# Shaping a minibinder against a CENP-V/GFA domain

A proline flanked by two asparagines marks the binding site on the target, a CENP-V/GFA domain-containing protein. Every structure and outcome here is a computer prediction, with nothing measured in a laboratory.

Target sequence: MGAVGRGRRMSERHLRRSTHKVGDITLGAVHRLNCHCGAVQIDLDLPHGLVDPRRCDCSMCRRRGAIVASVPLQGLHVRQGEDVLRLYQFNTHAAAHYFCGVCGIYTHHRRRSNPNEYGYNVGCLEGVNPYALNITVPVEDGIHHPADRVAPQ

Starting binder, 69 residues: MTAEEFVRIMQRRADATTDPRARKDAEEGIRNFRAAIEDKNLVLSLPELIRLYAEAFGLDEVLEALRAQ

In silico complex, binder last:
Amino acid sequence: MGAVGRGRRMSERHLRRSTHKVGDITLGAVHRLNCHCGAVQIDLDLPHGLVDPRRCDCSMCRRRGAIVASVPLQGLHVRQGEDVLRLYQFNTHAAAHYFCGVCGIYTHHRRRSNPNEYGYNVGCLEGVNPYALNITVPVEDGIHHPADRVAPQ
Amino acid sequence: MTAEEFVRIMQRRADATTDPRARKDAEEGIRNFRAAIEDKNLVLSLPELIRLYAEAFGLDEVLEALRAQ
């Protein structure tokens, strides 16, 4: 049975890249997202695994170097550390970047061009190495986004 | 307001933008809005989606119109 021609039937109706596997890890329908020190603990509803894994080269994203993926707003549940989560916003305030106030690790953010979703730090997924992703991780062009405009050096 | 009315407002803002990269980002936002209204897993109502996108794109006249209803 040749799977080549029939395998293309797996194309997503949503036109979004997704995967349940990162290296040897298979993501469940719910997965824990932690900062480094453990003070912030979040549960993510991931019925479709990692959705839209990507990098961004804007001034904020290049400084923290995270591989990010998306989850609907209702799919992110802070279980611990809400009182130590810190918010950073700049320019338009359209994006909201959250990080642990104890260890400094970015965990999630409100997306600028897709405000019905959070982006989150794939490196914070319990037991997951984002550099072991089985699929290509594209770089999203953030350099010329209006919210990325900082004073010229 | 309807989804199509809102899309037209977003498109007019995108067309008026002189920065090509900002226009591309605005047009990506329109595509994301269209995908969201068709997403069966999304629990947000149409007015809630319109409000989120109007806030993200700075469409104050839309936000004012939503309050009048």

Each step mutates the parent, meaning the best design so far. Residues belong to the binder unless marked as the target's.

## Helix 2 and its neighbours

Step 1. Arg21 in helix 2 forms a salt bridge with target Asp141, while Leu52 in helix 3 rests on target Pro115 and Asn116. If we introduce p.Arg21Asn/p.Leu52Arg, should we expect improvement?

Prediction: No, expect a decline. No reliable pose emerges, and either mutation could be responsible.

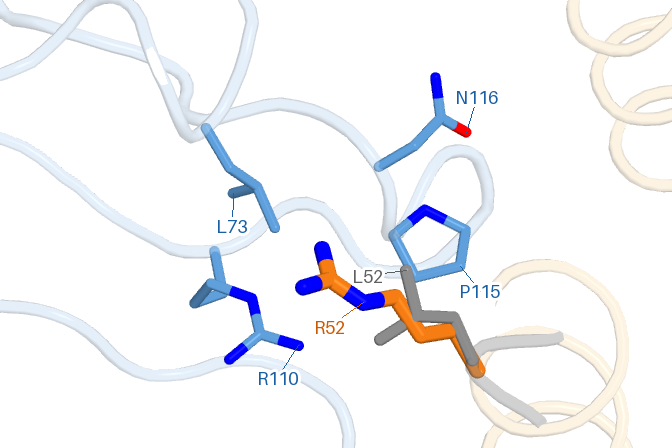
The p.Leu52Arg mutation overlaid on the parent's pose, old side chain gray and new orange, with target residues including Pro115 and Asn116 in blue. Only one of the repeated predictions is pictured each time, with dashes for its possible hydrogen bonds; some don't hold up in repeat predictions, and the text doesn't count them.

Step 2. Ala22 in helix 2 grazes target His144. After p.Ala22Thr, how well does the design bind?

Prediction: Probably about as well as before. Threonine's placement is uncertain, and the parent stays.

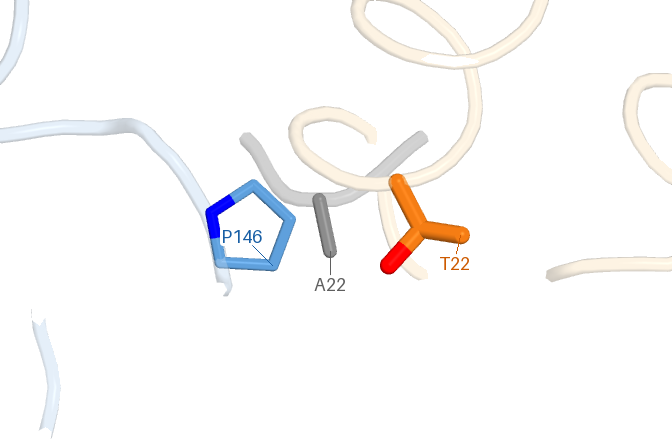
The p.Ala22Thr mutation with target Pro146.

Step 3. Asn32 in helix 2 hydrogen-bonds to the backbone of target Ser113 and touches target Asn114; Arg21 pairs with target Asp141. True or false: p.Arg21Asp/p.Asn32Tyr weakens predicted binding.

Prediction: False; expect roughly equal binding. The pose is too uncertain to interpret, and neither mutation is kept.

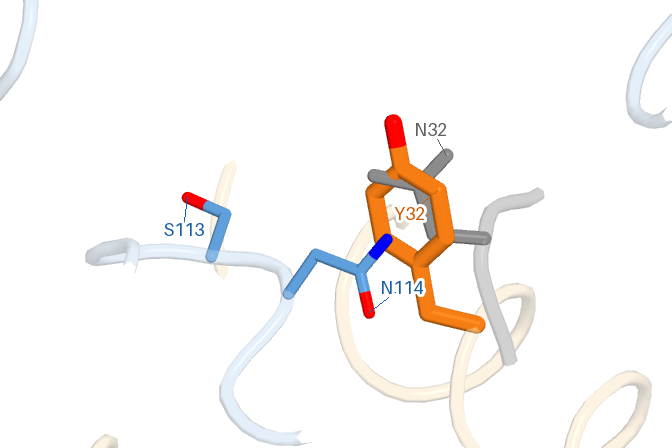
The p.Asn32Tyr mutation with target Ser113 and Asn114.

Step 4. If we introduce p.Asn32Tyr alone, replacing that same partner of target Ser113, should we expect improvement?

Prediction: No, expect a decline, with no dependable pose. Tyrosine may forfeit the backbone bond, but that leaves its tolerance alongside Asp21 unexplained.

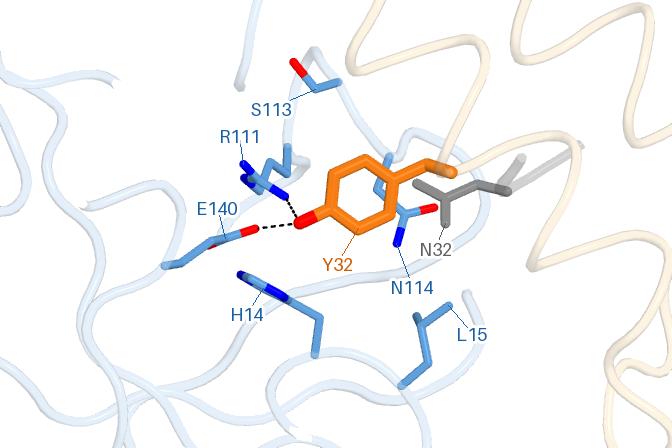
The p.Asn32Tyr mutation with target Arg111, Ser113 and Asn114.

Step 5. Asp25 in helix 2 hydrogen-bonds to target His145, and the backbone of loop residue Asn41 bonds to target Gln74. After p.Asp25Ala/p.Asn41Asp, how well does the design bind?

Prediction: Probably better, making this the parent. Asp41 keeps the backbone bond, Ala25 only brushes the target, and Ala26 and Phe57 gain contact with target Pro146. That packing may help, though neither mutation can be credited alone.

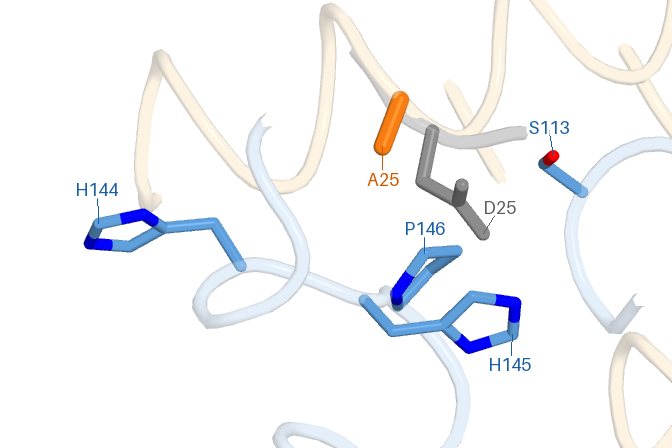
The p.Asp25Ala mutation with target His144, His145 and Pro146.

Step 6. Ala25 skims target His144, His145 and Pro146, while Ala35, also in helix 2, has no lasting contact. True or false: p.Ala25Asp/p.Ala35Arg weakens predicted binding.

Prediction: False; expect tighter binding, and both carry forward. In a shifted pose, the restored Asp25 forms a salt bridge with target Arg112, and Arg35 lies against target Arg16 despite their like charges. The bridge and packing may outweigh that repulsion.

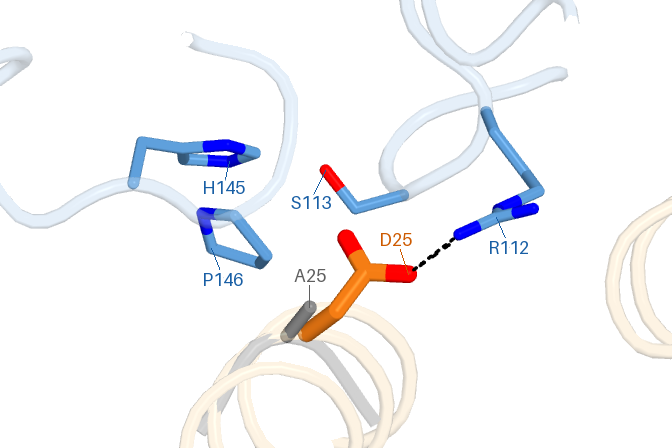
The p.Ala25Asp mutation with target Arg112 and Pro146, the old binder overlaid on the new pose.

Step 7. Asp25 now pairs with target Arg112, and Leu52 covers target Pro115 and Asn116. If we introduce p.Asp25Asn/p.Leu52Gly, should we expect improvement?

Prediction: No, expect a steep decline, without a trustworthy pose. Asparagine removes the charge, while glycine removes packing and tends to loosen helices; either could matter.

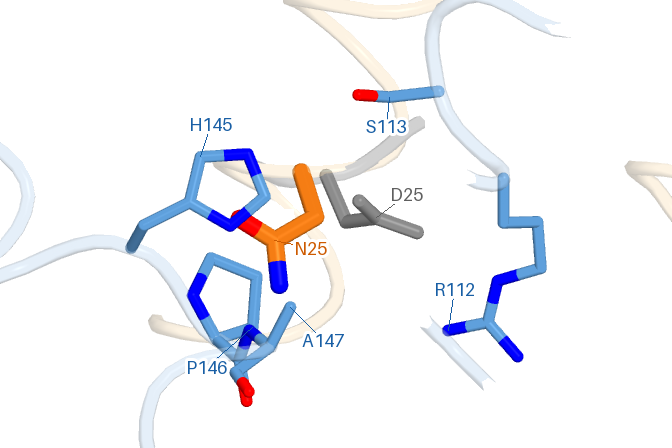
The p.Asp25Asn mutation on the parent's pose, with target Arg112 and Pro146.

## Around the target's proline loop

Step 8. Arg34 in helix 2 has no consistent target partner. After p.Arg34Glu, how well does the design bind?

Prediction: Probably about as well as before. Glu34 reaches target His14, apparently to little effect, and is not retained.

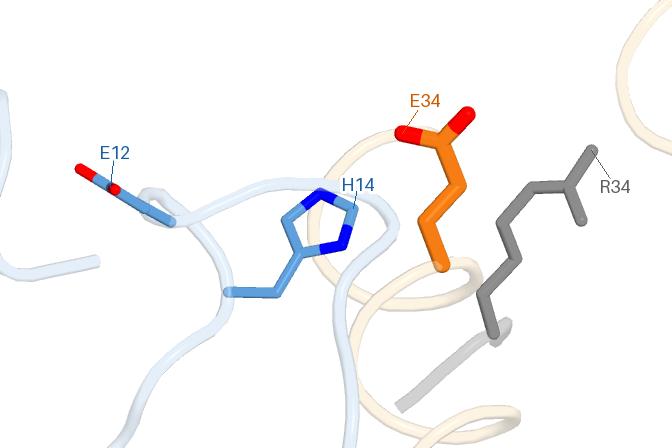
The p.Arg34Glu mutation with target Glu12 and His14.

Step 9. Ala36 in helix 2 scarcely reaches target Asn116. True or false: p.Ala36Glu weakens predicted binding.

Prediction: False; expect tighter binding, and Glu36 joins the parent. It hydrogen-bonds to target Asn116 as the pose shifts, and Glu28 gains a bond to target Ser113. Glutamate's length probably lets it accept a hydrogen bond from the asparagine's amide.

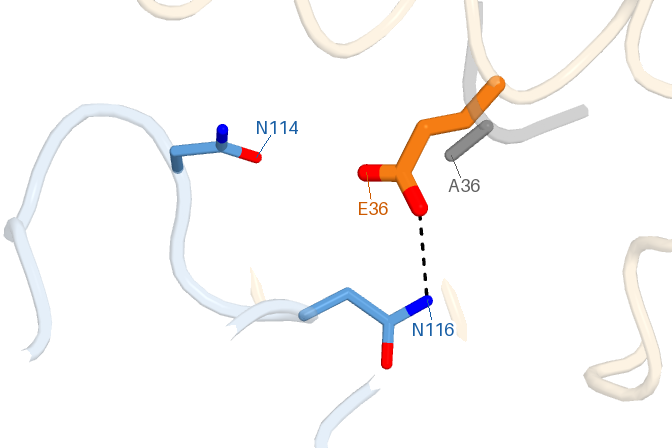
The p.Ala36Glu mutation with target Asn114 and Asn116.

Step 10. Ala56 in helix 3 nestles against target Arg112 and Pro115. If we introduce p.Ala56Asp, should we expect improvement?

Prediction: No, expect a large decline. The binder cannot be placed reliably. Despite the nearby arginine, burying a charge against the proline ring is probably costly.

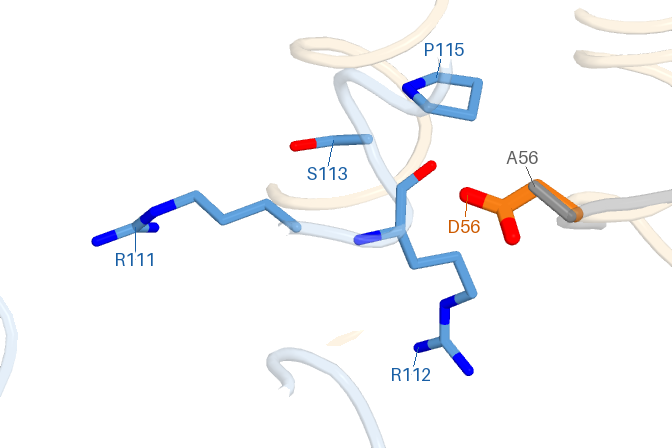
The p.Ala56Asp mutation on the parent's pose, with target Arg112 and Pro115.

Step 11. Ala22 now makes no stable target contact. After p.Ala22Tyr, how well does the design bind?

Prediction: Probably far better, and Tyr22 is kept. It lies against target Arg112, as does Asp25, while Arg21 gains contact with target Asn91. An aromatic ring plausibly offers arginine a broad surface that alanine and threonine lack, although threonine is tested in a different parent.

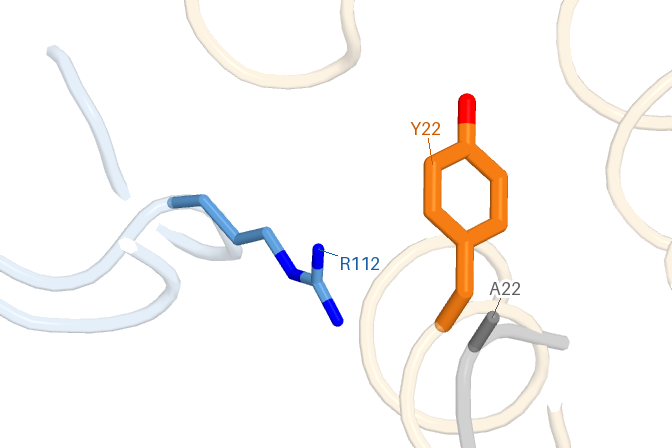
The p.Ala22Tyr mutation with target Arg112.

## The binder's loop and flanking helices

Step 12. Loop residue Leu44 lightly touches target Asn116. True or false: p.Leu44Asp weakens predicted binding.

Prediction: True; expect looser binding. Asp44 finds no steady partner, and the pose shifts so that Glu36 loses its bond to target Asn116 and approaches the like-charged target Glu117. Leucine may help position the interface indirectly.

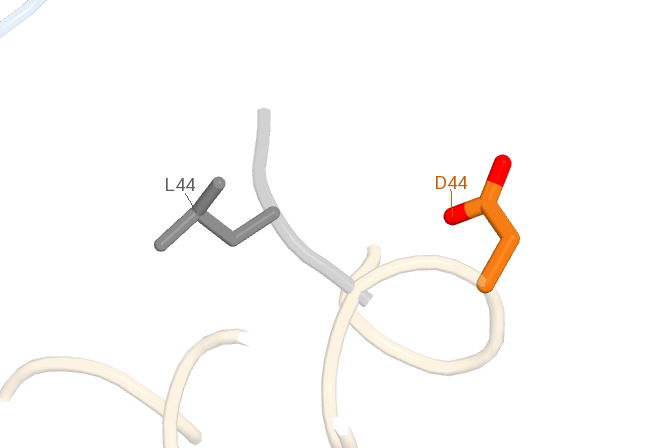
The p.Leu44Asp mutation, the old binder overlaid on the new pose, with no target residue close enough to draw.

Step 13. Arg21 hydrogen-bonds to target Asn91, and Gly29 in helix 2 grazes target Ser113. If we introduce p.Arg21Asn/p.Gly29Gln, should we expect improvement?

Prediction: No, expect a sharp decline, with the pose unresolved. Glutamine may crowd the target loop, or asparagine may fall short of its partner; the effects cannot be separated.

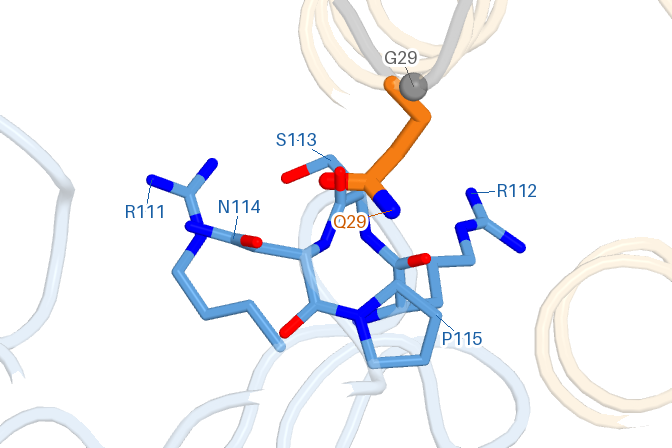
The p.Gly29Gln mutation on the parent's pose, with target Arg112, Ser113 and Asn114.

Step 14. Arg35 leans on target Arg16, and Leu52 on target Pro115 and Asn116. After p.Arg35Glu/p.Leu52Phe, how well does the design bind?

Prediction: Probably far less well, and no convincing pose appears. Glutamate should suit a neighbouring arginine, so phenylalanine's bulk is a suspect, though unproven.

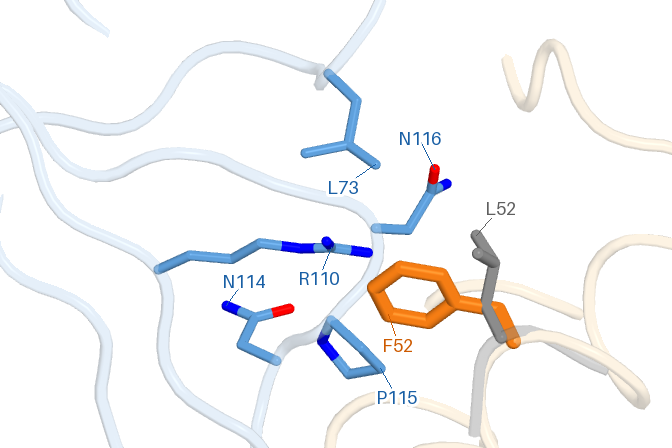
The p.Leu52Phe mutation on the parent's pose, with target Leu73, Pro115 and Asn116.

Step 15. Now only Leu52, against target Pro115 and Asn116, changes. True or false: p.Leu52Trp weakens predicted binding.

Prediction: True; expect much weaker binding. The pose is uncertain, but this single mutation suggests that a large ring fits poorly in leucine's space.

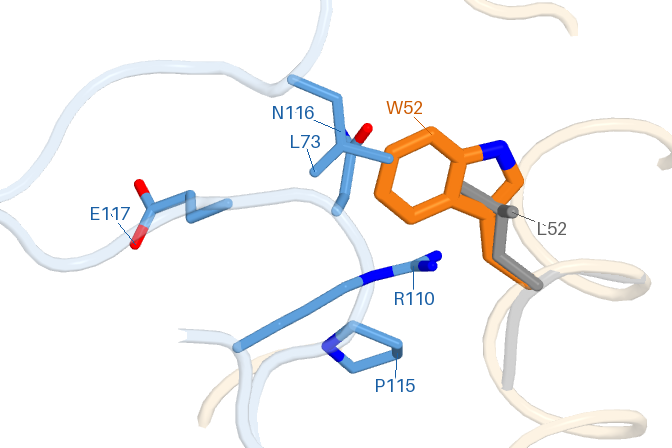
The p.Leu52Trp mutation on the parent's pose, with target Leu73, Pro115 and Asn116.

Step 16. Tyr22 contacts target Arg112, while Leu52 spans target Pro115 and Asn116. If we introduce p.Tyr22Glu/p.Leu52Met, should we expect improvement?

Prediction: No, expect a large decline. The pose moves, Glu22 has no lasting contact, and Met52 retains only target Pro115. Losing the ring probably contributes, consistent with step 11, though methionine may also cost something.

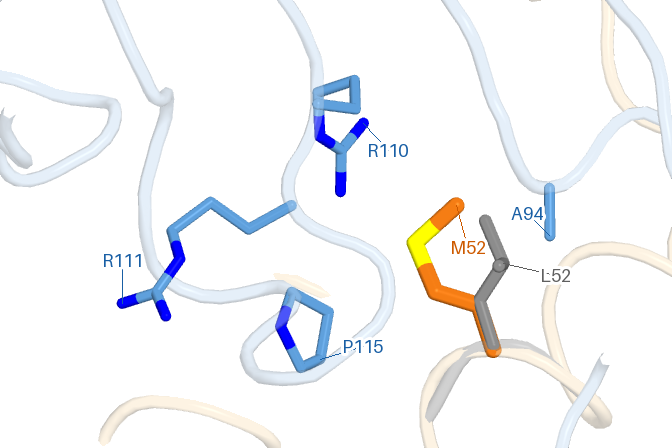
The p.Leu52Met mutation with target Arg110 and Pro115, the old binder overlaid on the new pose.

Step 17. Asn32 bonds to the backbone of target Ser113, and Arg35 touches target Arg16. After p.Asn32Thr/p.Arg35Trp, how well does the design bind?

Prediction: Probably far less well. Thr32 preserves asparagine's contacts, while Trp35 settles on target Arg13 and His14 in a shifted pose. These contacts do not explain so large a drop.

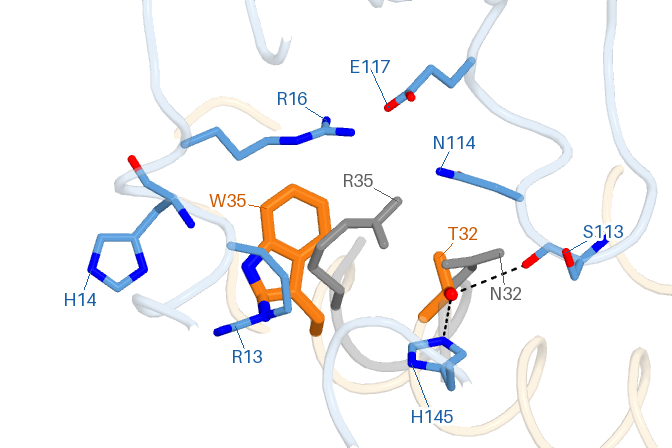
The p.Asn32Thr/p.Arg35Trp mutations with target Arg13, His14, Arg16 and Ser113.

## The whole interface

The best design is that of step 11, predicted to bind far better than the start, from which it differs by p.Ala22Tyr/p.Ala35Arg/p.Ala36Glu/p.Asn41Asp.

Its sequence: MTAEEFVRIMQRRADATTDPRYRKDAEEGIRNFRREIEDKDLVLSLPELIRLYAEAFGLDEVLEALRAQ

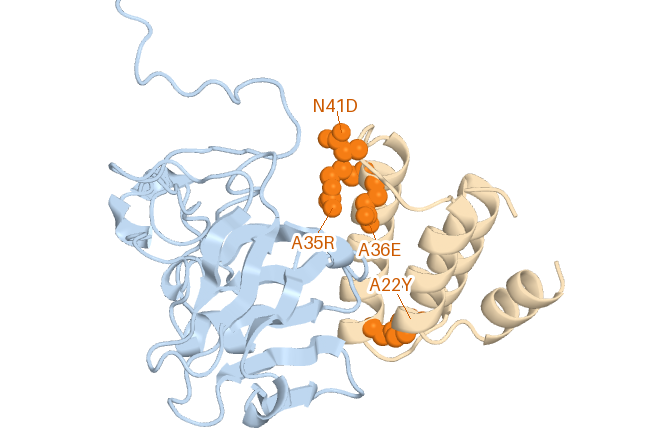
The whole complex, target pale blue and binder pale orange, with side chains that differ from the start as orange spheres.

The predictions favor two helices gripping the target from Arg112 to Asn116. On helix 2, they favor an aromatic Tyr22 and an acidic Asp25 at target Arg112, a compact hydrogen-bonding Asn32 at target Ser113, and Glu36 reaching target Asn116. Tyr22 and Glu36 have the clearest support, since each helps as a single mutation. Arg21, Arg35 and Asp41 contact target Asn91, Arg16 and His48 respectively, but like Asp25 are never tested alone.

On helix 3, they favor modest nonpolar side chains, Leu52 and Ala56, which join Tyr53 around target Pro115. They argue against tryptophan at 52 and aspartate at 44 or 56. Other replacements for Leu52, and a larger residue at Gly29, also deserve caution, though that evidence comes only from paired mutations.